The target is a HigA family addiction module antitoxin from Pseudomonas: MSRIGMRPIHPGEILSEEFLKPLGMTTEALARSLNETEAEIGDVVSQQAGVSAGLAKKLSIQLNTTPEFWLNLQSSFDLRTAQIERG

The starting binder is a nanobody, numbered sequentially rather than by an antibody scheme: QVQLQESGGGLVQPGGSLRLSCAASGDVFNIFAVGWYRQAPGHQRELVAVKIGAGKTRYTESVKGRFTISRDNARKMVYLQMNSLKPEDTAVYYCNARELDIDGGDVYRYDYWGQGTQVTVSS

Predicted starting complex, target first:
């Protein structure tokens, strides 16, 4: 067993690798189910945008997680990124 | 750490049914996904069914409508109900569980596998 990586892990990577790929779900299909644009979901999956509290709630409903699952992933990414940037 | 043990395999006639069981032991609190895979001789291991979170599932096309994955968290069990079995379902079936653990800003992913249980569909 190993860590996913030694680098900060963006929630978009978890969304893509652990949810969308195993479920055979496209970003377009997810965006439609969330009533979000494909561009907005695509930005999260491509790690250009984070998961907001609003999006965390929508993801939790659609993917049957808690909102805290996504918020904790985002907080972990932000913390790890800040640690690396300080040195 | 999580250990998985499959049971319920065996020999069955075409059209028959089997229910595979996967008993998990250890700390299963952070298991977010469970699944079943199978491998026939001379073939690569393939996905049969996956269940993520409380409800989202995916099945490989050849088993849709015939197989059902379920999870009983209280008993630490994962099941695969297999109906209308066909000879091409013959394989060793493996239980899989995935864990994500966040500790100190790091994300750890663990994959756990059982030893497998043989399913043989033959007249």
């Amino acid at each position: 067993m190993s860590r996913i990586g030694m680098r900060p892990i963006h929630p978009g990577e978890i969304l893509s690798e652990e949810f969308l790929k195993p479920l055979g779900m496209t970003t377009e299909a997810l965006a439609r189910s969330l009533n979000e644009t494909e561009a907005e979901i695509g930005d999260v999956v491509s790690q250009q945008a984070g998961v907001s509290a609003g999006l965390a709630k929508k993801l939790s409903i659609q993917l049957n997680t808690t909102p805290e699952f996504w918020l904790n992933l985002q907080s972990s990414f932000d913390l790890r990124t800040a640690q690396i940037e300080r040195g | 750490q999580v250990q998985l043990q499959e049971s319920g395999g065996g020999l069955v006639q075409p059209g028959g049914s089997l229910r595979l069981s996967c008993a998990a032991s250890g700390d299963v609190f952070n298991i977010f996904a469970v699944g079943w895979y199978r491998q026939a001789p001379g073939h690569q291991r393939e996905l049969v069914a996956v269940k993520i979170g409380a409800g989202k599932t995916r099945y490989t096309e050849s088993v849709k409508g015939r197989f059902t994955i379920s999870r009983d968290n209280a008993r630490k069990m994962v099941y695969l109900q297999m109906n209308s079995l066909k000879p091409e379902d013959t394989a060793v079936y493996y239980c899989n569980a995935r864990e994500l653990d966040i500790d100190g800003g790091d994300v750890y992913r663990y994959d756990y596998w059982g030893q497998g249980t043989q399913v043989t569909v033959s007249s």

The site is largely helical. On the target, Glu13 and Glu18 lie beside a hydrophobic stretch including Phe19, Leu23, Leu63, Phe69 and Leu73, with Arg3, Ser76 and Arg80 further along. All structures and binding outcomes here are computed, not measured. Each design is compared with its parent, the best design so far.

## Design 1: Asp106Tyr

The binder's Asp106, in CDR3, forms salt bridges with target Arg3 and Arg80. With tyrosine there, predicted binding holds, and the parent stays. The ring packs against those arginines and target Met6, perhaps offsetting the lost charge pairing.

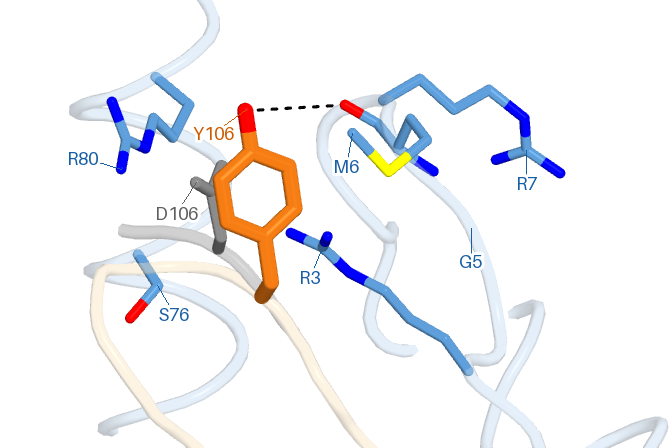
Asp106Tyr near target Arg3, Met6 and Arg80, with the old side chain gray, the new one orange and target residues blue. Here and below, any dashes link polar atoms that lie close in one sampled model; the text follows the consensus of the predictions, so the two can differ.

## Design 2: Phe32Leu

In CDR1, Phe32 rests on target Glu18 and Phe19. Carrying leucine, the binder is about unchanged in predicted binding, so the edit is not kept. Leucine reaches the same partners, suggesting that a ring is dispensable.

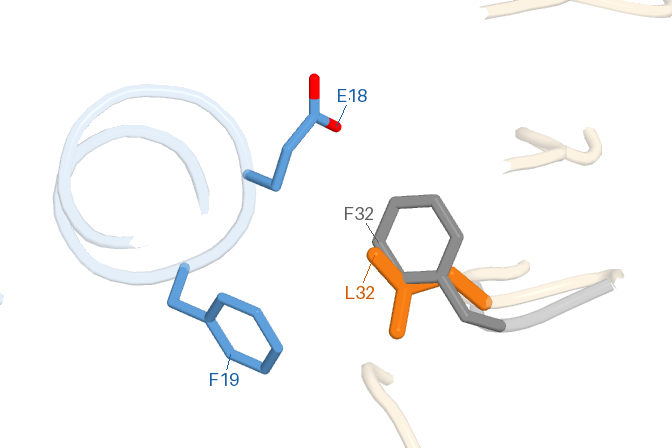
Phe32Leu with target Glu18 and Phe19.

## Design 3: Lys56Leu/Gly104Pro

Lys56, in CDR2, lies against target Leu23, Gln62 and Leu63 and hydrogen-bonds to the Gln62 backbone. Gly104, in CDR3, has no steady contact. The variant is predicted to be strongly affinity-enhancing and becomes the parent.

Leu56 meets target Phe19, Leu23, Leu63 and Asn64, a mostly oily patch. Pro104 only grazes the target, but the binder's Ile102 gains target Phe69, and its Asp103 gains a backbone hydrogen bond to target Ser76. Leucine may suit the patch and proline may steady the loop, but their contributions cannot be separated.

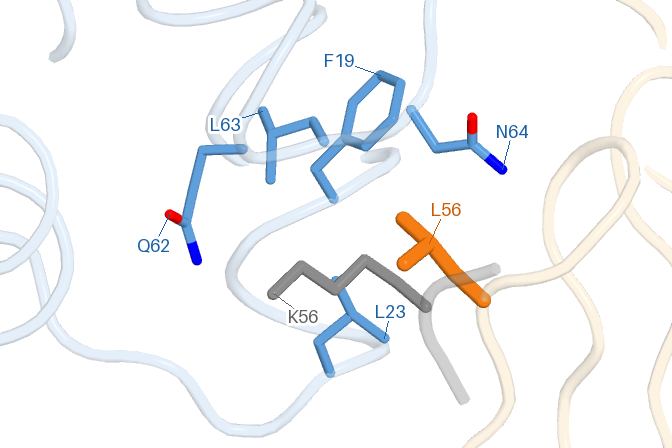
Lys56Leu with target Phe19, Leu23, Gln62, Leu63 and Asn64.

## Design 4: Phe32Leu

In this parent, Phe32 touches target Phe19 and Phe69. Leucine is predicted to make a better binder and is carried forward. It sits on target Glu18 and Phe19, as in design 2, so its value apparently depends on the surrounding interface.

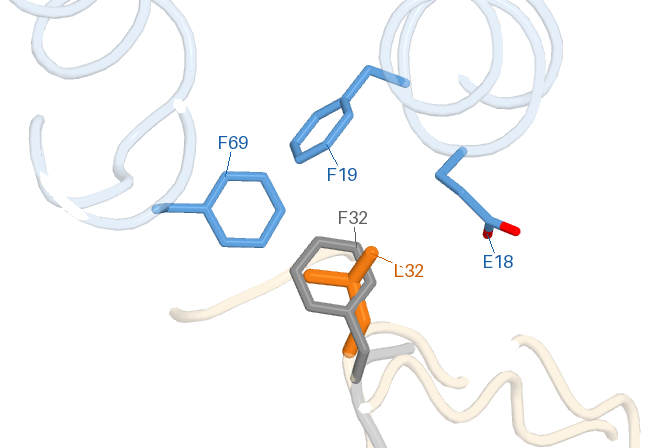
Phe32Leu with target Glu18, Phe19 and Phe69.

## Design 5: Arg58Ser/Pro104Gly

Arg58, in CDR2, covers target Leu23 and Gly24 and hydrogen-bonds to the Pro22 backbone. Pro104 brushes target Ser76 and Leu79. With these edits, predicted binding worsens sharply. Ser58 reaches only target Leu23, and the Ile102 and Asp103 contacts gained in design 3 vanish. That fits a structural role for proline, though losing arginine may also matter.

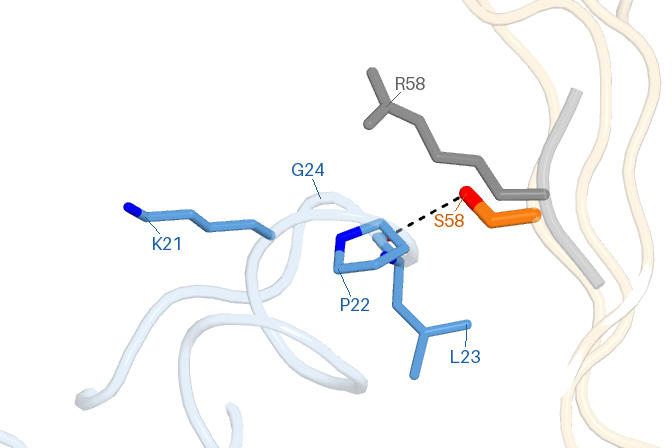
Arg58Ser with target Lys21, Pro22, Leu23 and Gly24.

## Design 6: Leu32Glu/Ile52Gly

Leu32 touches target Glu18 and Phe19, while Ile52, in CDR2, touches target Phe19, Pro22 and Leu23. Carrying both edits, the binder is severely impaired in predicted binding, and no reliable complex emerges. Glutamate could repel target Glu18, and glycine could leave a hydrophobic gap.

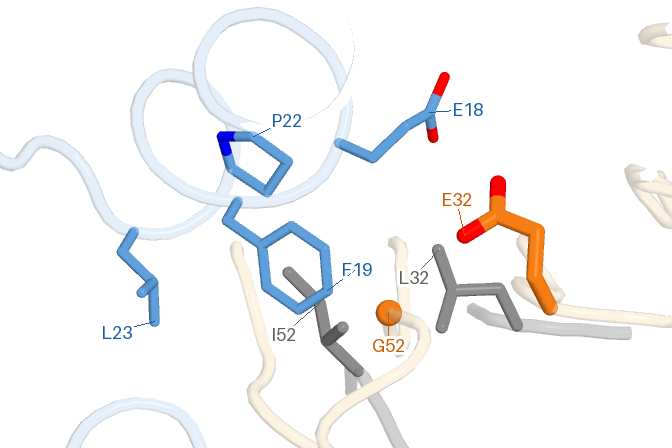
Leu32Glu/Ile52Gly with target Glu18, Phe19, Pro22 and Leu23.

## Design 7: Ile102Leu/Tyr110His

In CDR3, Ile102 nestles against target Phe69, Asn72 and Leu73, while Tyr110 has no stable partner. The variant is predicted to be strongly affinity-lowering. Leu102 loses target Asn72, and His110 touches target Met1. A poorer fit at 102 is plausible, but this pair cannot establish it.

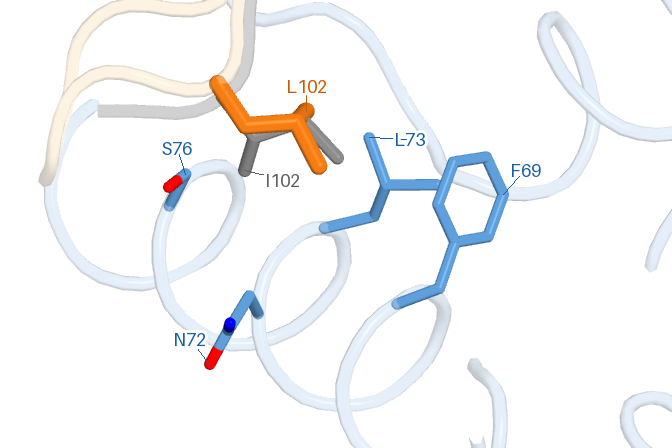
Ile102Leu with target Phe69, Asn72, Leu73 and Ser76.

## Design 8: Leu56Gly

Leu56 contacts target Phe19, Leu23, Leu63 and Asn64. Glycine is predicted to leave a poorer binder. It barely reaches target Leu23, suggesting that leucine contributes real hydrophobic packing.

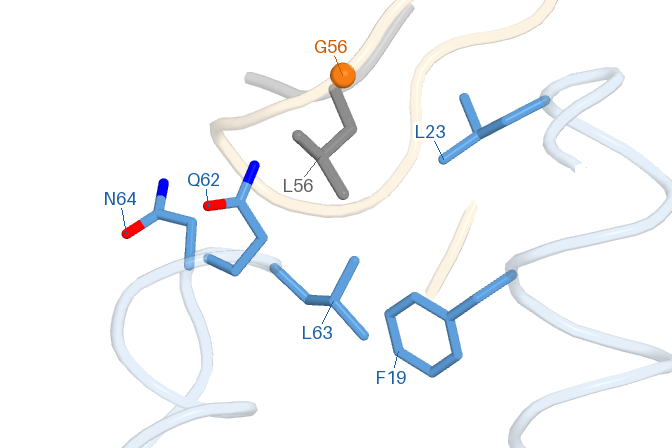
Leu56Gly with target Phe19, Leu23, Leu63 and Asn64.

## Design 9: Asp106Tyr

Asp106 now only skims target Met6 and Ser76. With tyrosine, predicted binding improves, and this becomes the parent. Tyr106 packs against target Arg3, Met6 and Arg80, hydrogen-bonds to Gln83, and bonds through its backbone to Ser76. Unlike in design 1, there are no salt bridges to give up, which may explain the gain.

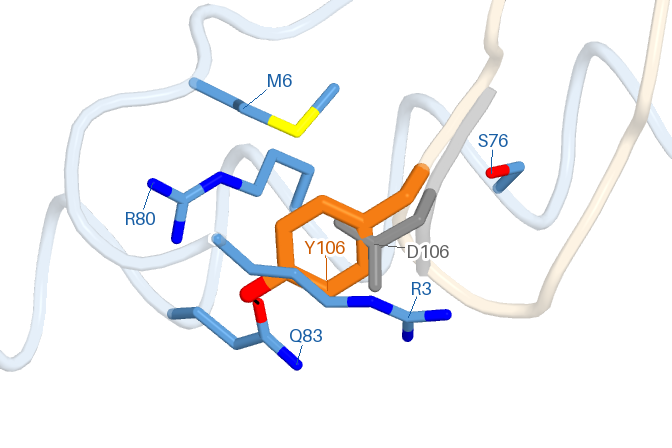
Asp106Tyr with target Arg3, Met6, Ser76, Arg80 and Gln83.

## Design 10: Gly55Leu/Arg109Asn

Gly55, in CDR2, grazes target Asn64. Arg109, in CDR3, forms salt bridges with target Glu13 and Glu18 and packs against Ile14, though it lies near the like-charged Arg7. With both edits, the binder is impaired in predicted binding. Leu55 rests on target Asn64, while Asn109 has just a hydrogen bond to target Glu18. Lost charge pairing is a likely cause, though not an isolated one.

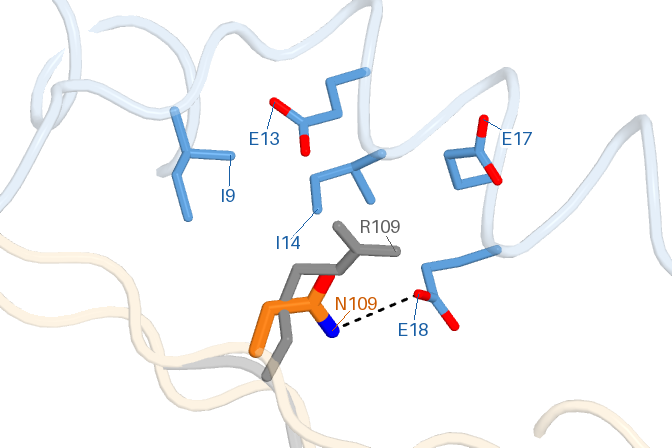
Arg109Asn with target Glu13, Ile14, Glu17 and Glu18.

## Design 11: Val50Asn/Arg109His

Val50, in CDR2, lightly touches target Pro22, and Arg109 pairs with target Glu13 and Glu18. The variant is predicted to be strongly affinity-lowering and yields no trustworthy binding arrangement. Histidine, shorter and mostly neutral, probably replaces arginine poorly, but Asn50 may share the blame.

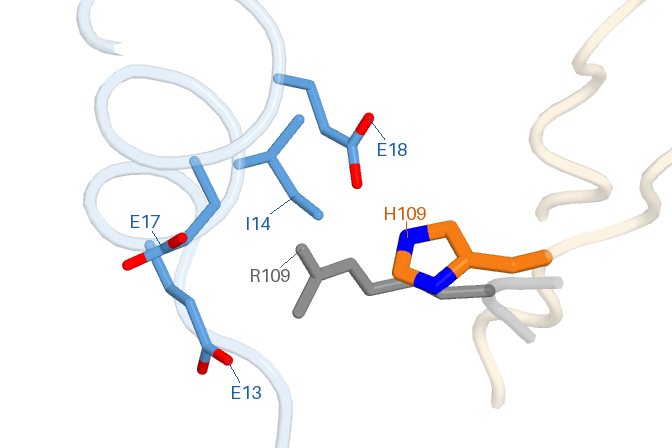
Arg109His with target Glu13, Ile14, Glu17 and Glu18.

## Design 12: Ile102Leu

Ile102, against target Phe69, Asn72 and Leu73, now changes alone. Leucine is predicted to leave a far poorer binder. It retains only target Leu73, and the binder's Tyr106 and Arg109 also lose contacts. Leucine is the same size but branches differently, so shape seems decisive, and this edit could account for design 7.

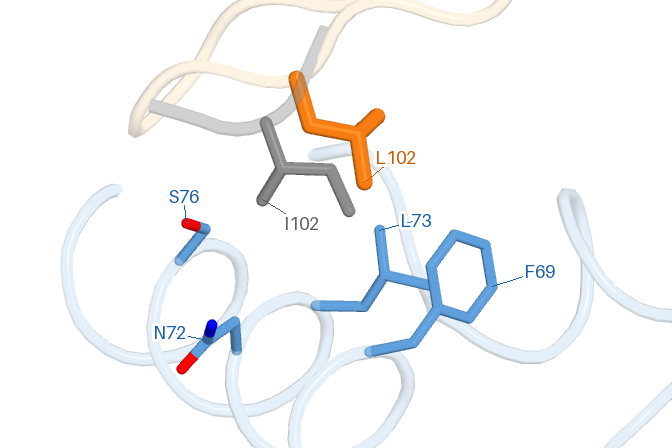
Ile102Leu with target Phe69, Asn72, Leu73 and Ser76.

## Design 13: Gly55Asn/Asp103Ser

Gly55 skims target Asn64, while Asp103 forms a salt bridge with target Arg3 and a backbone hydrogen bond to Ser76. With these edits, predicted binding worsens. Asn55 adds little contact, and Ser103 keeps the backbone bond but loses the salt bridge. The binder's Tyr106 and Tyr108 lose hydrogen bonds too, so the aspartate may help organize this region.

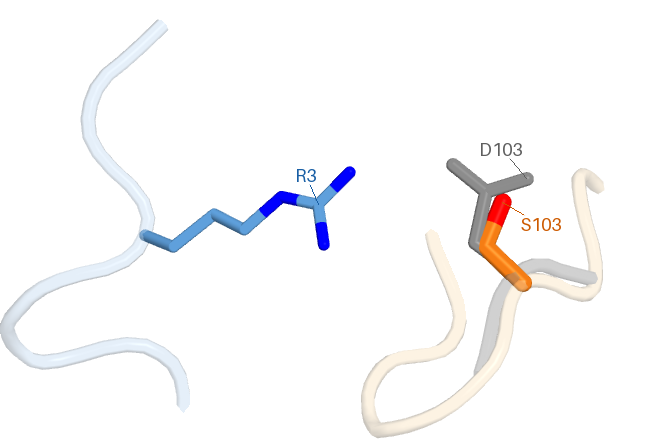
Asp103Ser with target Arg3.

## Design 14: Gly55Asp

Gly55, just within reach of target Asn64, changes alone. Carrying aspartate, the binder is about unchanged in predicted binding, and the parent stays. A new hydrogen bond to target Asn64 brings no clear gain, perhaps because water serves equally well. This tolerance points tentatively to the accompanying edits in designs 10 and 13.

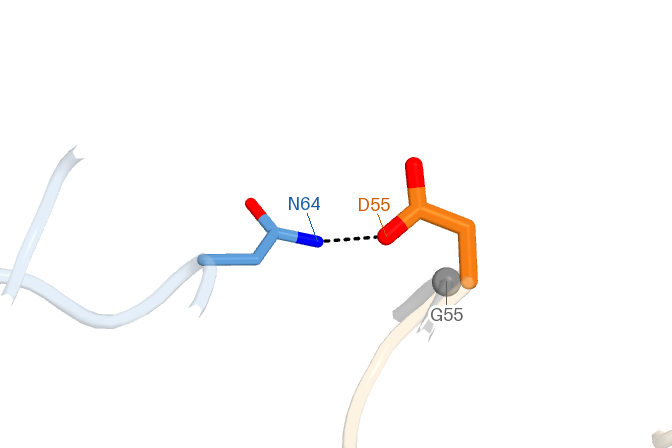
Gly55Asp with target Asn64.

## Design 15: Pro104Tyr

Pro104 makes only glancing contact with target Arg3, Ser76 and Leu79. The tyrosine variant is predicted to be strongly affinity-lowering. Tyr104 finds no steady partner, and neighboring Asp103 loses its bonds to target Arg3 and Ser76. Proline restricts the backbone and probably positions its neighbors.

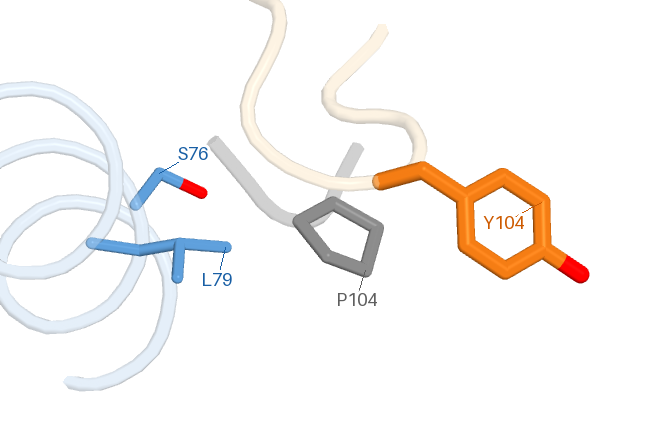
Pro104Tyr with target Ser76 and Leu79.

## Design 16: Pro104Ile

The same lightly touching proline becomes isoleucine. This is predicted to leave a far poorer binder. Ile104 grazes target Leu79, Asp103 again loses target Arg3, and the binder's Leu100 slips off target Ile14. Hydrophobicity apparently cannot replace proline's backbone constraint.

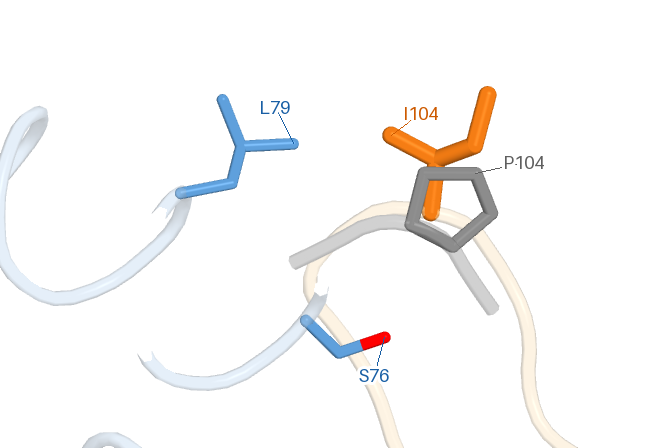
Pro104Ile with target Ser76 and Leu79.

## Design 17: Ile102Val/Gly105Lys

Ile102 touches target Phe69, Asn72 and Leu73, and the backbone of Gly105 hydrogen-bonds to target Ser76. With these edits, predicted binding worsens sharply. Val102 loses target Phe69, while Lys105 touches target Leu79 but lacks the Ser76 bond. Valine may be too short, lysine may distort the loop, or both.

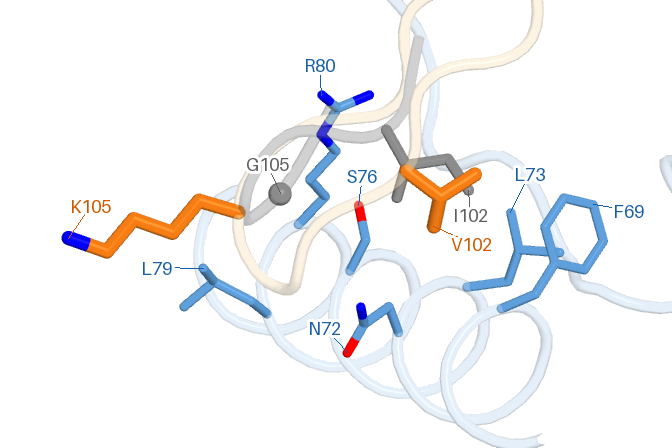
Ile102Val/Gly105Lys with target Phe69, Asn72, Leu73, Ser76, Leu79 and Arg80.

## The final design

The best overall is design 9, carrying Phe32Leu/Lys56Leu/Gly104Pro/Asp106Tyr. It has a confidently modelled interface and is predicted to bind far better than the start.

Its sequence is: QVQLQESGGGLVQPGGSLRLSCAASGDVFNILAVGWYRQAPGHQRELVAVKIGAGLTRYTESVKGRFTISRDNARKMVYLQMNSLKPEDTAVYYCNARELDIDPGYVYRYDYWGQGTQVTVSS

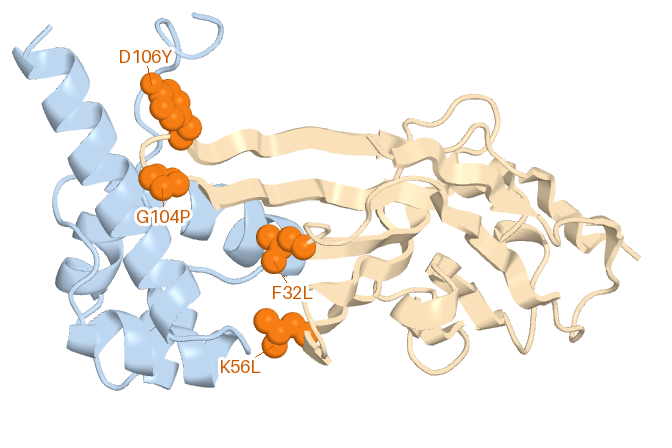
The final complex, with the target pale blue, the binder pale orange and side chains that differ from the start as orange spheres.

## What this target wants

The predictions favor aliphatic side chains over the target's Phe19, Leu23 and Leu63, supplied by the binder's Leu32, Ile52 and Leu56. In CDR3, they favor isoleucine at 102 against target Phe69 and Leu73, proline at 104, probably to shape the loop, and tyrosine at 106 against target Arg3, Met6 and Arg80. The gains at 32 and 106 appear only after other edits, so neutral changes are worth retesting.

Paired edits give weaker support for keeping Arg109 opposite target Glu13 and Glu18, Asp103 opposite Arg3, Gly105 beside Ser76, and Arg58 over Pro22 and Leu23. The binder's Arg98 also pairs with target Glu18, and its Leu100 packs against Ile14 and Phe69, though neither is tested.

The predictions disfavor stripping or charging the hydrophobic contacts, replacing Pro104, and even the conservative-looking swap of Ile102 for leucine.